The target was orotate phosphoribosyltransferase from Methanopyrus kandleri.

Target sequence: MVMNRERLAEMLLEVGALKFGDFVLSSGKRSDYYVDIKEACTHPKVLDALTDALLEVLPDGDVLAGPELGAVPLVSVLSVKAGLPMAIVRKRKKEYGTGERIVGDVRGRKVVLVDDVATTGGSLLEALEAIEEEGGEVRDAVVVVDRQEGAEEALKERGVRLSSVLTADDLRGLRDAESTARG

Starting minibinder sequence: DDPDDKVNPKTPEEARELHARLVARMNRLVRAYLSTSHGYEAVGEQAFRDQVDALEVKLVRTAQLIADLQ

This is the structural model for those sequences.
């Protein structure tokens, strides 16, 4: 059980990482909320609260891994809190022979993927493929926000269960509860 | 060069303190990247990439050390 979604949403609002309103996202899609977990992570108390919440829903695993860059602060703090090693999945440029794709050891291990926001699941699926190429096994992913835009279904097709601290429905429900409480 | 690049922690507390500083440094790099106000361009794309790459290695190593020291 996530401990207190209302308090988390309040913290995100306070630092400007969550806003309710009428937005046009970078995808061109309209949304009645805006969330920026990367900005949230720059606030130490917020990062601490988000990683406590992630720990509460964290599936069993041997290694925590996340795609760069947005997941890196989350995975780093969560790794220490969970007592598990971490790995980082780099974005691969089309250039030849540059650097390791994965920083950290995933071979022969059960890896839990960690990310900040899930939309379609594309970033998580790319990270999954990279981990499997290096001999790791992924059965679970966990994110701070699941926008409920197809990621859960896409990951399920690969045998990966998606867990989250907050969903789009959670955020809208919290907006509605706040509006009612203010009268 | 950041002084933390040369720190070799010997105790769990030193390792956790180093880790916290490395996380704060990563957050500063992420913020500069998101700002679009020349943070990324001021240091150049390759220099930014080099800083991120080095910091990622240090974060992974420090997390492993903390896990080992438990």
């Amino acid at each position: 059980m996530v401990m207190n979604r209302e308090r988390l949403a309040e913290m995100l609002l306070e630092v400007g990482a969550l806003k309710f309103g009428d937005f046009v996202l970078s995808s061109g899609k309209r949304s009645d909320y805006y969330v920026d977990i990367k900005e949230a992570c720059t606030h130490p108390k917020v990062l601490d609260a988000l990683t406590d919440a992630l720990l509460e829903v964290l599936p069993d695993g041997d290694v925590l891994a996340g795609p760069e860059l947005g997941a890196v602060p989350l995975v780093s703090v969560l790794s220490v809190k969970a007592g598990l090693p971490m790995a980082i999945v780099r974005k691969r440029k089309k250039e030849y022979g540059t650097g390791e794709r994965i920083v950290g050891d995933v071979r022969g291990r059960k890896v839990v993927l960690v990310d900040d926001v899930a939309t379609t699941g594309g970033s998580l699926l790319e990270a999954l493929e990279a981990i499997e190429e290096e001999g790791g096994e992924v059965r679970d992913a966990v994110v701070v926000v699941d926008r409920q835009e197809g990621a859960e279904e896409a990951l399920k097709e690969r045998g990966v269960r998606l867990s989250s601290v907050l969903t789009a429905d959670d955020l809208r429900g919290l907006r509605d509860a706040e509006s009612t409480a203010r009268g | 060069d950041d002084p933390d690049d040369k720190v070799n922690p010997k105790t769990p507390e030193e390792a956790r303190e180093l880790h916290a500083r490395l996380v704060a440094r990563m957050n500063r790099l992420v913020r500069a990247y998101l700002s679009t106000s020349h943070g990324y361009e001021a240091v150049g794309e390759q220099a930014f990439r080099d800083q991120v790459d080095a910091l990622e290695v240090k974060l992974v190593r420090t997390a492993q050390l903390i896990a080992d020291l438990q």

Every structure and binding outcome described here was computed, and none was measured.

## Step 1: positions 8 and 59

Changing binder asparagine 8 to aspartate and leucine 59 to isoleucine was about neutral for predicted affinity. Position 8 lay in a loop, with no lasting target contact in either form. On helix 2, Leu59 had grazed target Val72, Ser76 and Met86, whereas Ile59 packed against Met86. Exchanging hydrophobic side chains of equal size apparently mattered little. The starting design remained the reference, the design to beat.

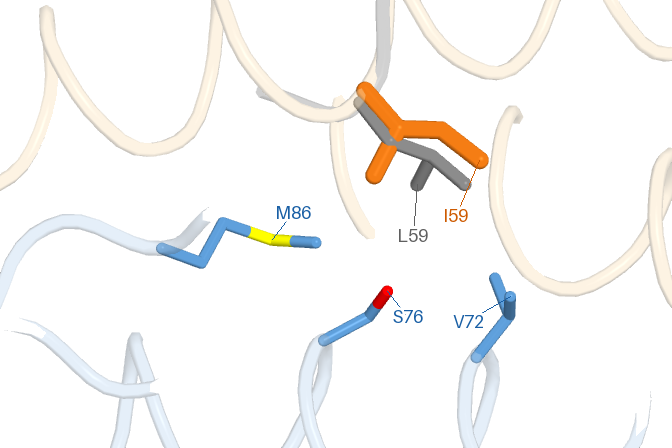
Leucine 59 to isoleucine near target Val72, Ser76 and Met86, with the old side chain gray, the new one orange and target residues blue. Here and below, any dashes link polar atoms that lie close in one sampled model; the text counts only contacts that most of the models share.

## Step 2: positions 20 and 27

With alanine 20 changed to glutamate and asparagine 27 to methionine, both on binder helix 1, predicted binding improved. Position 20 stayed off the interface. Asn27 had hydrogen-bonded to the backbone of target Cys41 and rested against Thr42 and Pro73. Met27 instead lay across target Thr42, His43, Pro44 and Leu47. Its flexible, nonpolar side chain may have repaid the lost hydrogen bond through broader packing, although neither change was tested alone. This variant became the reference.

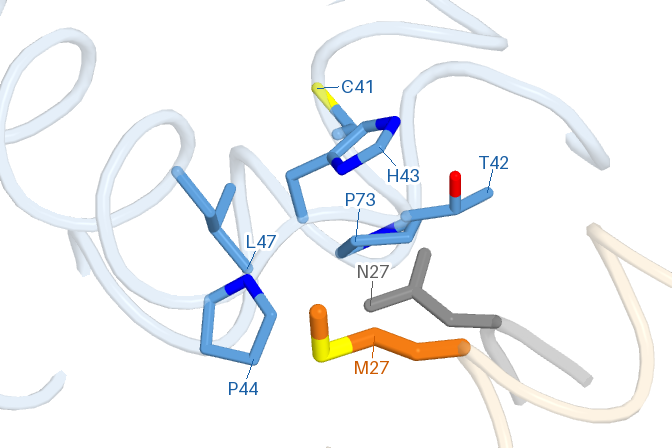
Asparagine 27 to methionine, with target Cys41, Thr42, His43, Pro44, Leu47 and Pro73.

## Step 3: positions 27, 52 and 63

Judged against the reference, changing methionine 27 to tyrosine, valine 52 to leucine and alanine 63 to glycine greatly diminished modelled binding. Binder Tyr27 kept target Thr42 and Pro44 but lost His43 and Leu47, while position 52 still met target Leu69. Gly63 gave up alanine's contact with target Met86 and only brushed Ser79. Glycine also tends to destabilize helices, making it a plausible contributor to the loss. The changes were discarded.

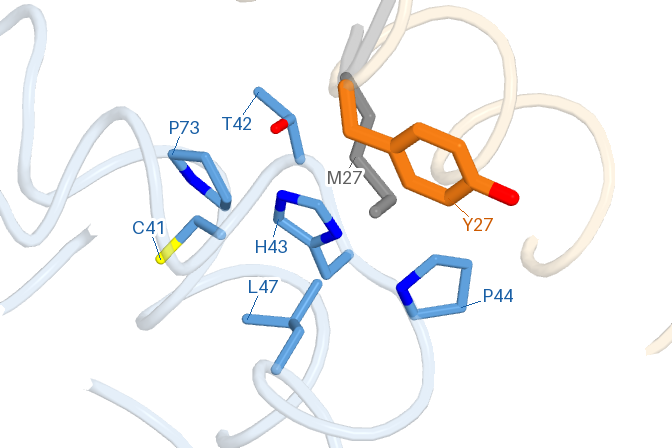
Methionine 27 to tyrosine, with target Thr42, His43, Pro44 and Leu47 among the residues drawn.

## Step 4: positions 49 and 56

Changing arginine 49 to glutamine and glutamate 56 to leucine left predicted affinity about the same. Both positions, on binder helix 2, lost salt bridges. Gln49 replaced its bridge to target Glu68 with a hydrogen bond. Leu56 gave up the bridge to target Arg90, but removed a negative charge near Glu68 and extended its packing from Ile88 to Val72 and Val103. These gains and losses may have cancelled, and the reference was kept.

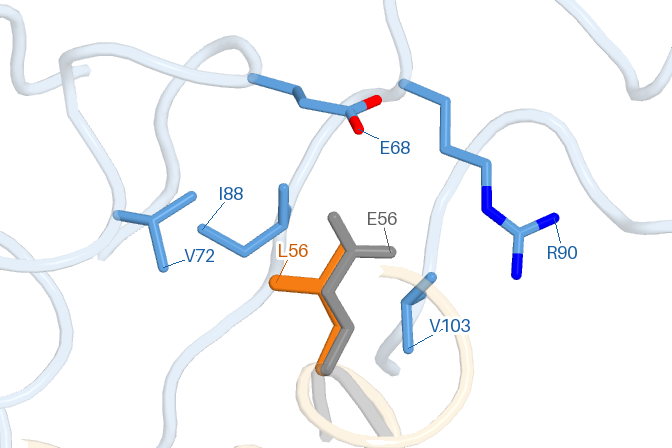
Glutamate 56 to leucine, with target Glu68, Val72, Ile88, Arg90 and Val103.

## Step 5: positions 49 and 67

When arginine 49 was changed to glutamate and alanine 67 to serine, computed binding held. Binder Arg49 had paired with target Glu68 while lying near the like-charged Arg92, and binder Ala67 had skimmed target Gly83, Leu84 and Pro85. Neither replacement made a persistent contact. The salt bridge thus seemed dispensable, perhaps because nearby repulsion had offset it. The reference stood.

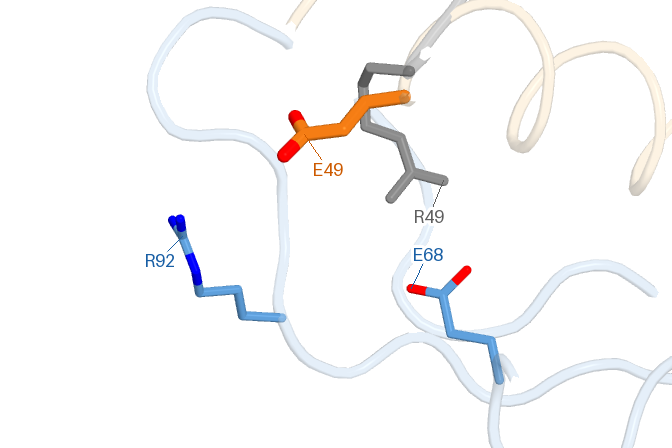
Arginine 49 to glutamate, with target Glu68 and Arg92.

## Step 6: positions 27, 59 and 63

Relative to the reference, changing methionine 27 to tyrosine, leucine 59 to isoleucine and alanine 63 to glycine gave far weaker predicted binding. The binder could not be placed reliably, so no new contacts could explain the result. Binder Tyr27 and Gly63 had also appeared in step 3, casting suspicion on one or both. Nothing was carried forward.

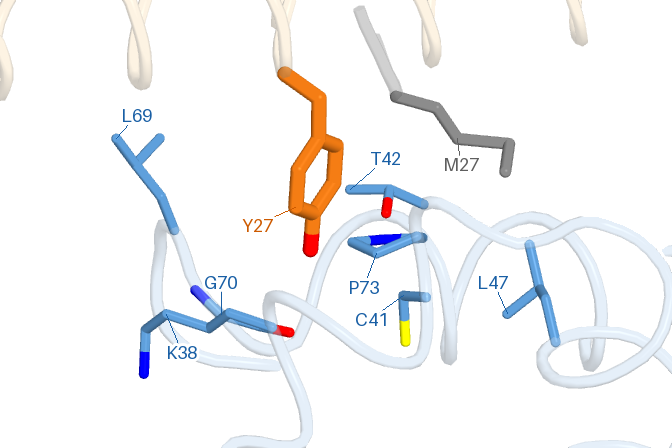
Methionine 27 to tyrosine, with target residues including Cys41, Thr42, Leu47 and Pro73.

## Step 7: positions 34 and 59

Changing leucine 34 to glutamine and leucine 59 to phenylalanine sharply reduced predicted affinity. On binder helix 1, Leu34 had leaned on target Lys38 and Glu39, but the polar Gln34 scarcely reached Lys38. Binder Phe59 added target Val72 and Ser76 to its Met86 contact, while binder Met27 lost target His43, Pro44 and Leu47. The bulky ring, the missing leucine or both may have unsettled helix 1. The reference was retained.

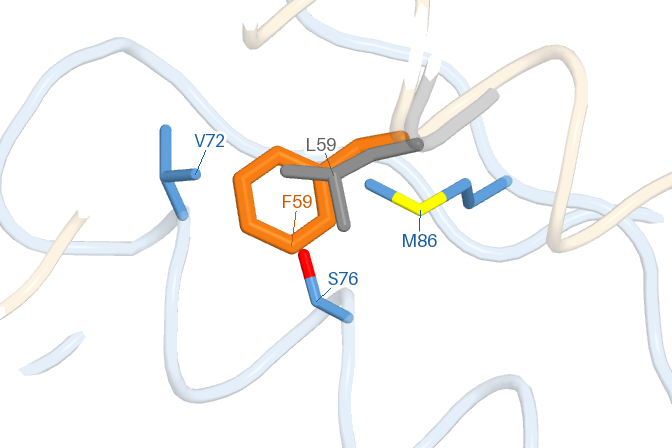
Leucine 59 to phenylalanine, with target Val72, Ser76 and Met86.

## Step 8: positions 56 and 60

With glutamate 56 changed to leucine and valine 60 to alanine, modelled binding worsened. Binder Leu56 made the same contacts as in step 4. Val60 had nestled against target Met86, Ile88 and Val103, whereas the shorter Ala60 only grazed Met86, Val103 and Gly104. Because Leu56 had been tolerated earlier, albeit with a different partner, lost hydrophobic packing at position 60 was the likelier cause. Both changes were dropped.

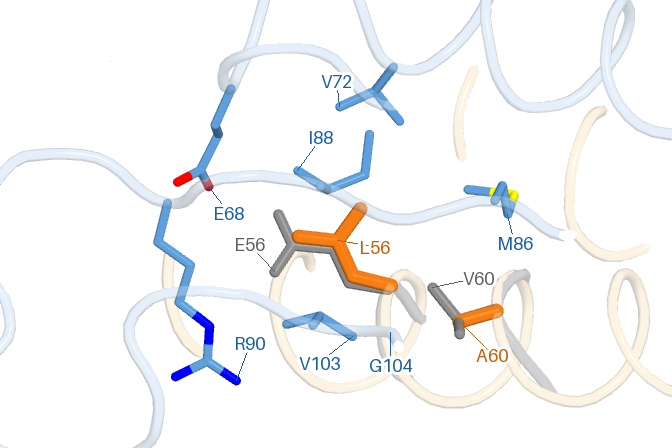
Glutamate 56 to leucine and valine 60 to alanine, with target residues including Met86, Ile88, Arg90 and Val103.

## Step 9: positions 53, 56 and 64

Compared with the reference, changing aspartate 53 to isoleucine, glutamate 56 to leucine and glutamine 64 to leucine conferred much poorer predicted binding. No dependable model of the complex emerged. In the reference, binder Asp53 had formed salt bridges with target Arg90 and Lys94, and binder Glu56 had also paired with Arg90. Binder Gln64 had only skirted target Pro85 and Arg109. Removing both acidic partners of Arg90 may have cost helix 2 an anchor. The variant was set aside.

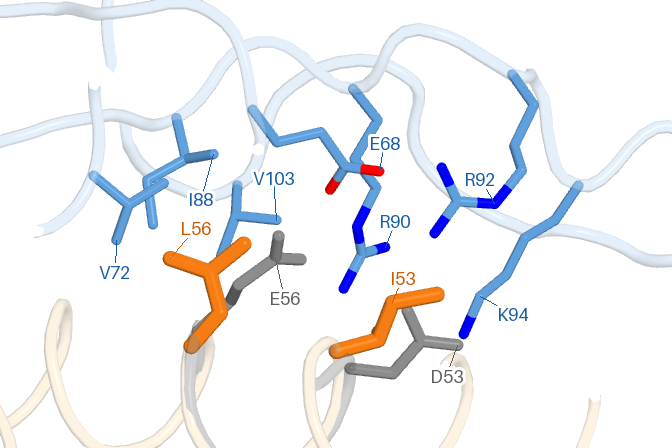
Glutamate 56 to leucine and aspartate 53 to isoleucine, with the variant overlaid on the earlier pose near target Ile88, Arg90, Arg92 and Lys94.

## Step 10: positions 19, 27 and 70

Changing histidine 19 to arginine, methionine 27 to tyrosine and glutamine 70 to asparagine enhanced predicted affinity. The binder shifted on the target. Its Arg19 lost histidine's hydrogen bond to the backbone of target Ser76 and merely brushed Val80, while its terminal residue 70 still grazed target Gly83. Tyr27 left the patch around target Thr42 for Val77.

Binder Val23 and Met26 now met target Val80, and binder Tyr33 reached target Val72. Since Tyr27 had also featured in steps 3 and 6, the gain probably reflected the reseating of helix 1 more than any preference for tyrosine. All three changes entered the reference.

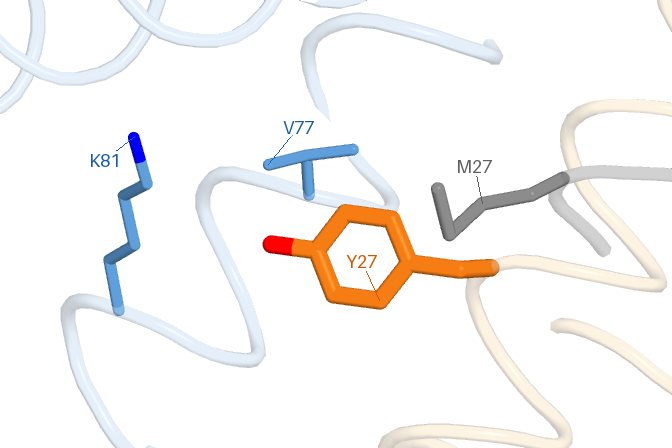
Methionine 27 to tyrosine, with the old binder overlaid on the new pose near target Val77 and Lys81.

## Step 11: positions 43 and 52

When valine 43 was changed to threonine and valine 52 to leucine, computed binding improved. Binder position 43 made no stable target contact before or after. Val52 had lightly touched target Glu68 and Leu69, and Leu52 only skimmed Leu69. Binder Arg49 no longer sat near target Arg92, but the contacts offered no clear explanation for the gain. This variant became the reference.

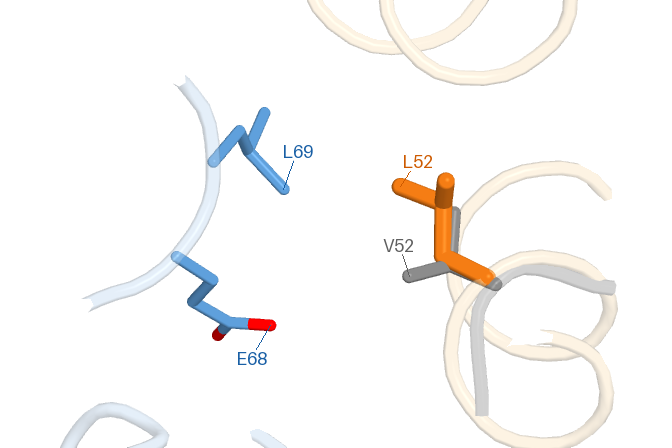
Valine 52 to leucine, with target Glu68 and Leu69.

## Step 12: positions 27, 40 and 63

Against the reference, changing tyrosine 27 to leucine, tyrosine 40 to leucine and alanine 63 to valine made little difference to predicted binding. Binder Leu27 loosened the contact with target Val77, and position 40 stayed at the fringe of target Leu69. Val63 added target Val80 and Pro85 to its Met86 contact, but binder Val23 and Leu59 lost their hold on Val80 and Met86, respectively. Packing seemed merely redistributed, and the reference stayed.

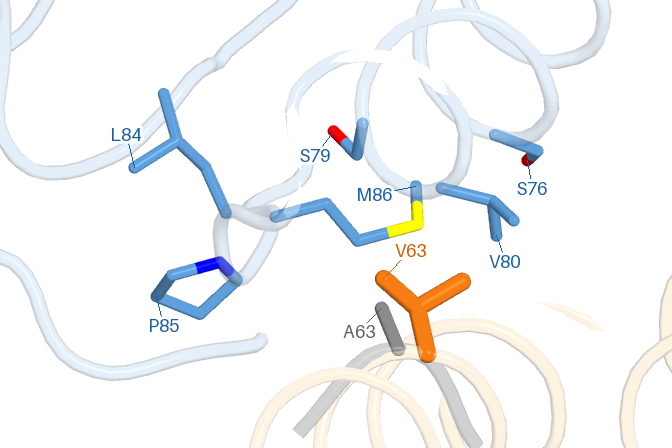
Alanine 63 to valine, with target residues including Val80, Pro85 and Met86.

## Step 13: positions 26 and 59

Changing methionine 26 to glutamine and leucine 59 to tryptophan greatly reduced modelled affinity. Binder Gln26 kept target Val80 but lost Ser76. Trp59 reached beyond target Met86 to Val72, Pro73 and Ser76, and hydrogen-bonded to that serine. As in step 7, an aromatic residue at 59 added contacts in a variant that fared far worse. Crowding was a possible cause, though the polar Gln26 could also have contributed. Neither change was kept.

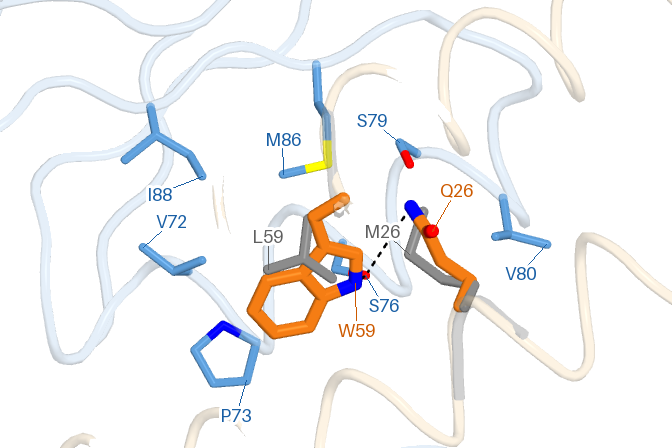
Leucine 59 to tryptophan and methionine 26 to glutamine, with target residues including Val72, Pro73, Ser76, Val80 and Met86.

## Step 14: positions 26 and 27

With methionine 26 changed to serine and tyrosine 27 to isoleucine, predicted binding held. Binder Ser26 only grazed target Ser76 and Val80, where methionine had packed, and Ile27 lost the contact with target Val77. Binder Asp53 gained a salt bridge to target Arg92. Either that bridge compensated or these side chains mattered little in this pose. The reference was unchanged.

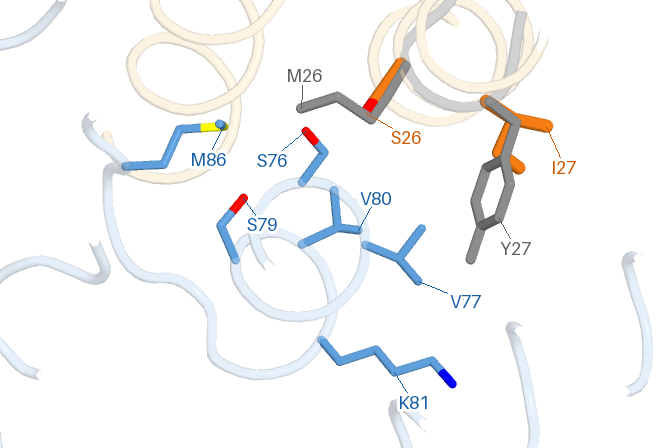
Methionine 26 to serine and tyrosine 27 to isoleucine, with target residues including Ser76, Val77 and Val80.

## Step 15: positions 19, 30 and 40

Judged against the reference, changing arginine 19 to isoleucine, valine 30 to isoleucine and tyrosine 40 to lysine greatly diminished computed binding. The pose moved, and binder Ile19 settled against target Ser76 and Val80. Val30 had rested on target Pro73 and Val77, but Ile30 only brushed Leu69. Binder Lys40 lost tyrosine's faint contact with that leucine. With binder Tyr27 moving to target Thr42, the changes appeared to undo the seating reached in step 10. They were discarded.

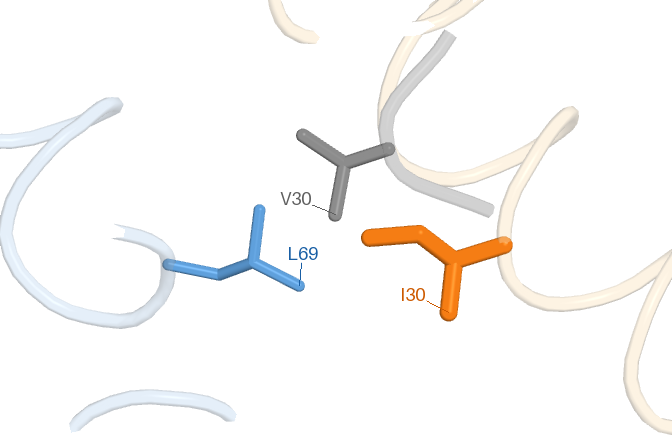
Valine 30 to isoleucine, with the old binder overlaid on the new pose near target Leu69.

## Step 16: positions 26, 30 and 41

Changing methionine 26 to isoleucine, valine 30 to proline and glutamate 41 to arginine reduced predicted affinity. Binder Ile26 added target Val77 to its contacts, while Pro30 kept target Pro73 and exchanged Val77 for Leu47. Binder Arg41 still met target Leu69 but lost glutamate's packing and salt bridge with Lys38. Both the charge reversal and a proline within a helix were plausible costs. The reference was retained.

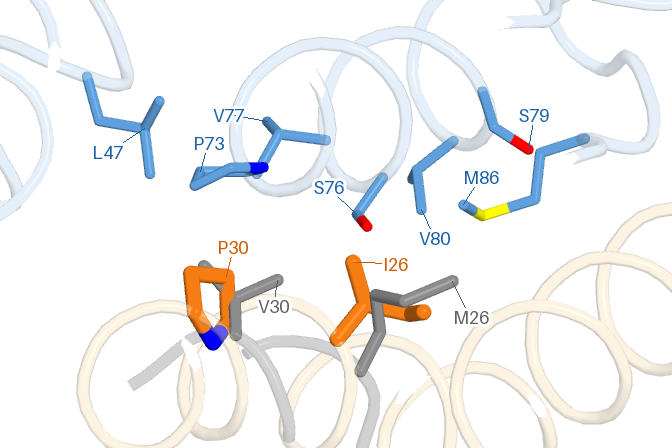
Methionine 26 to isoleucine and valine 30 to proline, with target residues including Leu47, Pro73, Ser76, Val77 and Val80.

## What the predictions favored

The best design came from step 11, with a confidently modelled interface and far better predicted binding than the start. It carried Arg19, Glu20, Tyr27, Thr43, Leu52 and Asn70.

Final sequence: DDPDDKVNPKTPEEARELRERLVARMYRLVRAYLSTSHGYEATGEQAFRDQLDALEVKLVRTAQLIADLN

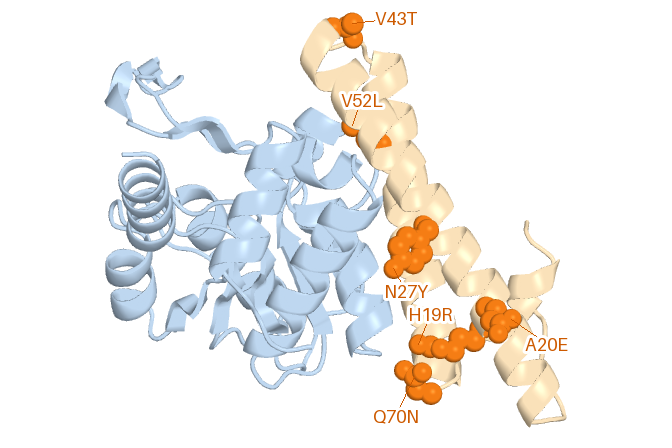
The whole final complex, with the target pale blue, the binder pale orange and side chains that differ from the start as orange spheres.

The predictions favored a hydrophobic face flanked by acidic residues. On binder helix 1, Val23, Met26, Tyr27 and Val30 covered target Pro73, Ser76, Val77 and Val80, although positions 26 and 27 tolerated some smaller residues. Binder Tyr33 and Leu34 extended this face to target Leu69, Val72, Cys41 and Thr42. On helix 2, modest nonpolar side chains at 59, 60, 63 and 67 suited the surface formed by target Leu84, Pro85, Met86, Ile88 and Val103. Acidic residues at 53 and 56 paired with target Arg90, and one at 41 with target Lys38, whereas the salt bridge from 49 was expendable when tested.

The warnings all came from combined changes and so remained inferences. The predictions disfavored variants with an aromatic ring at binder position 59, alanine at 60, glycine at 63, isoleucine or proline at 30, glutamine at 34, arginine at 41, or no acidic partner for target Arg90.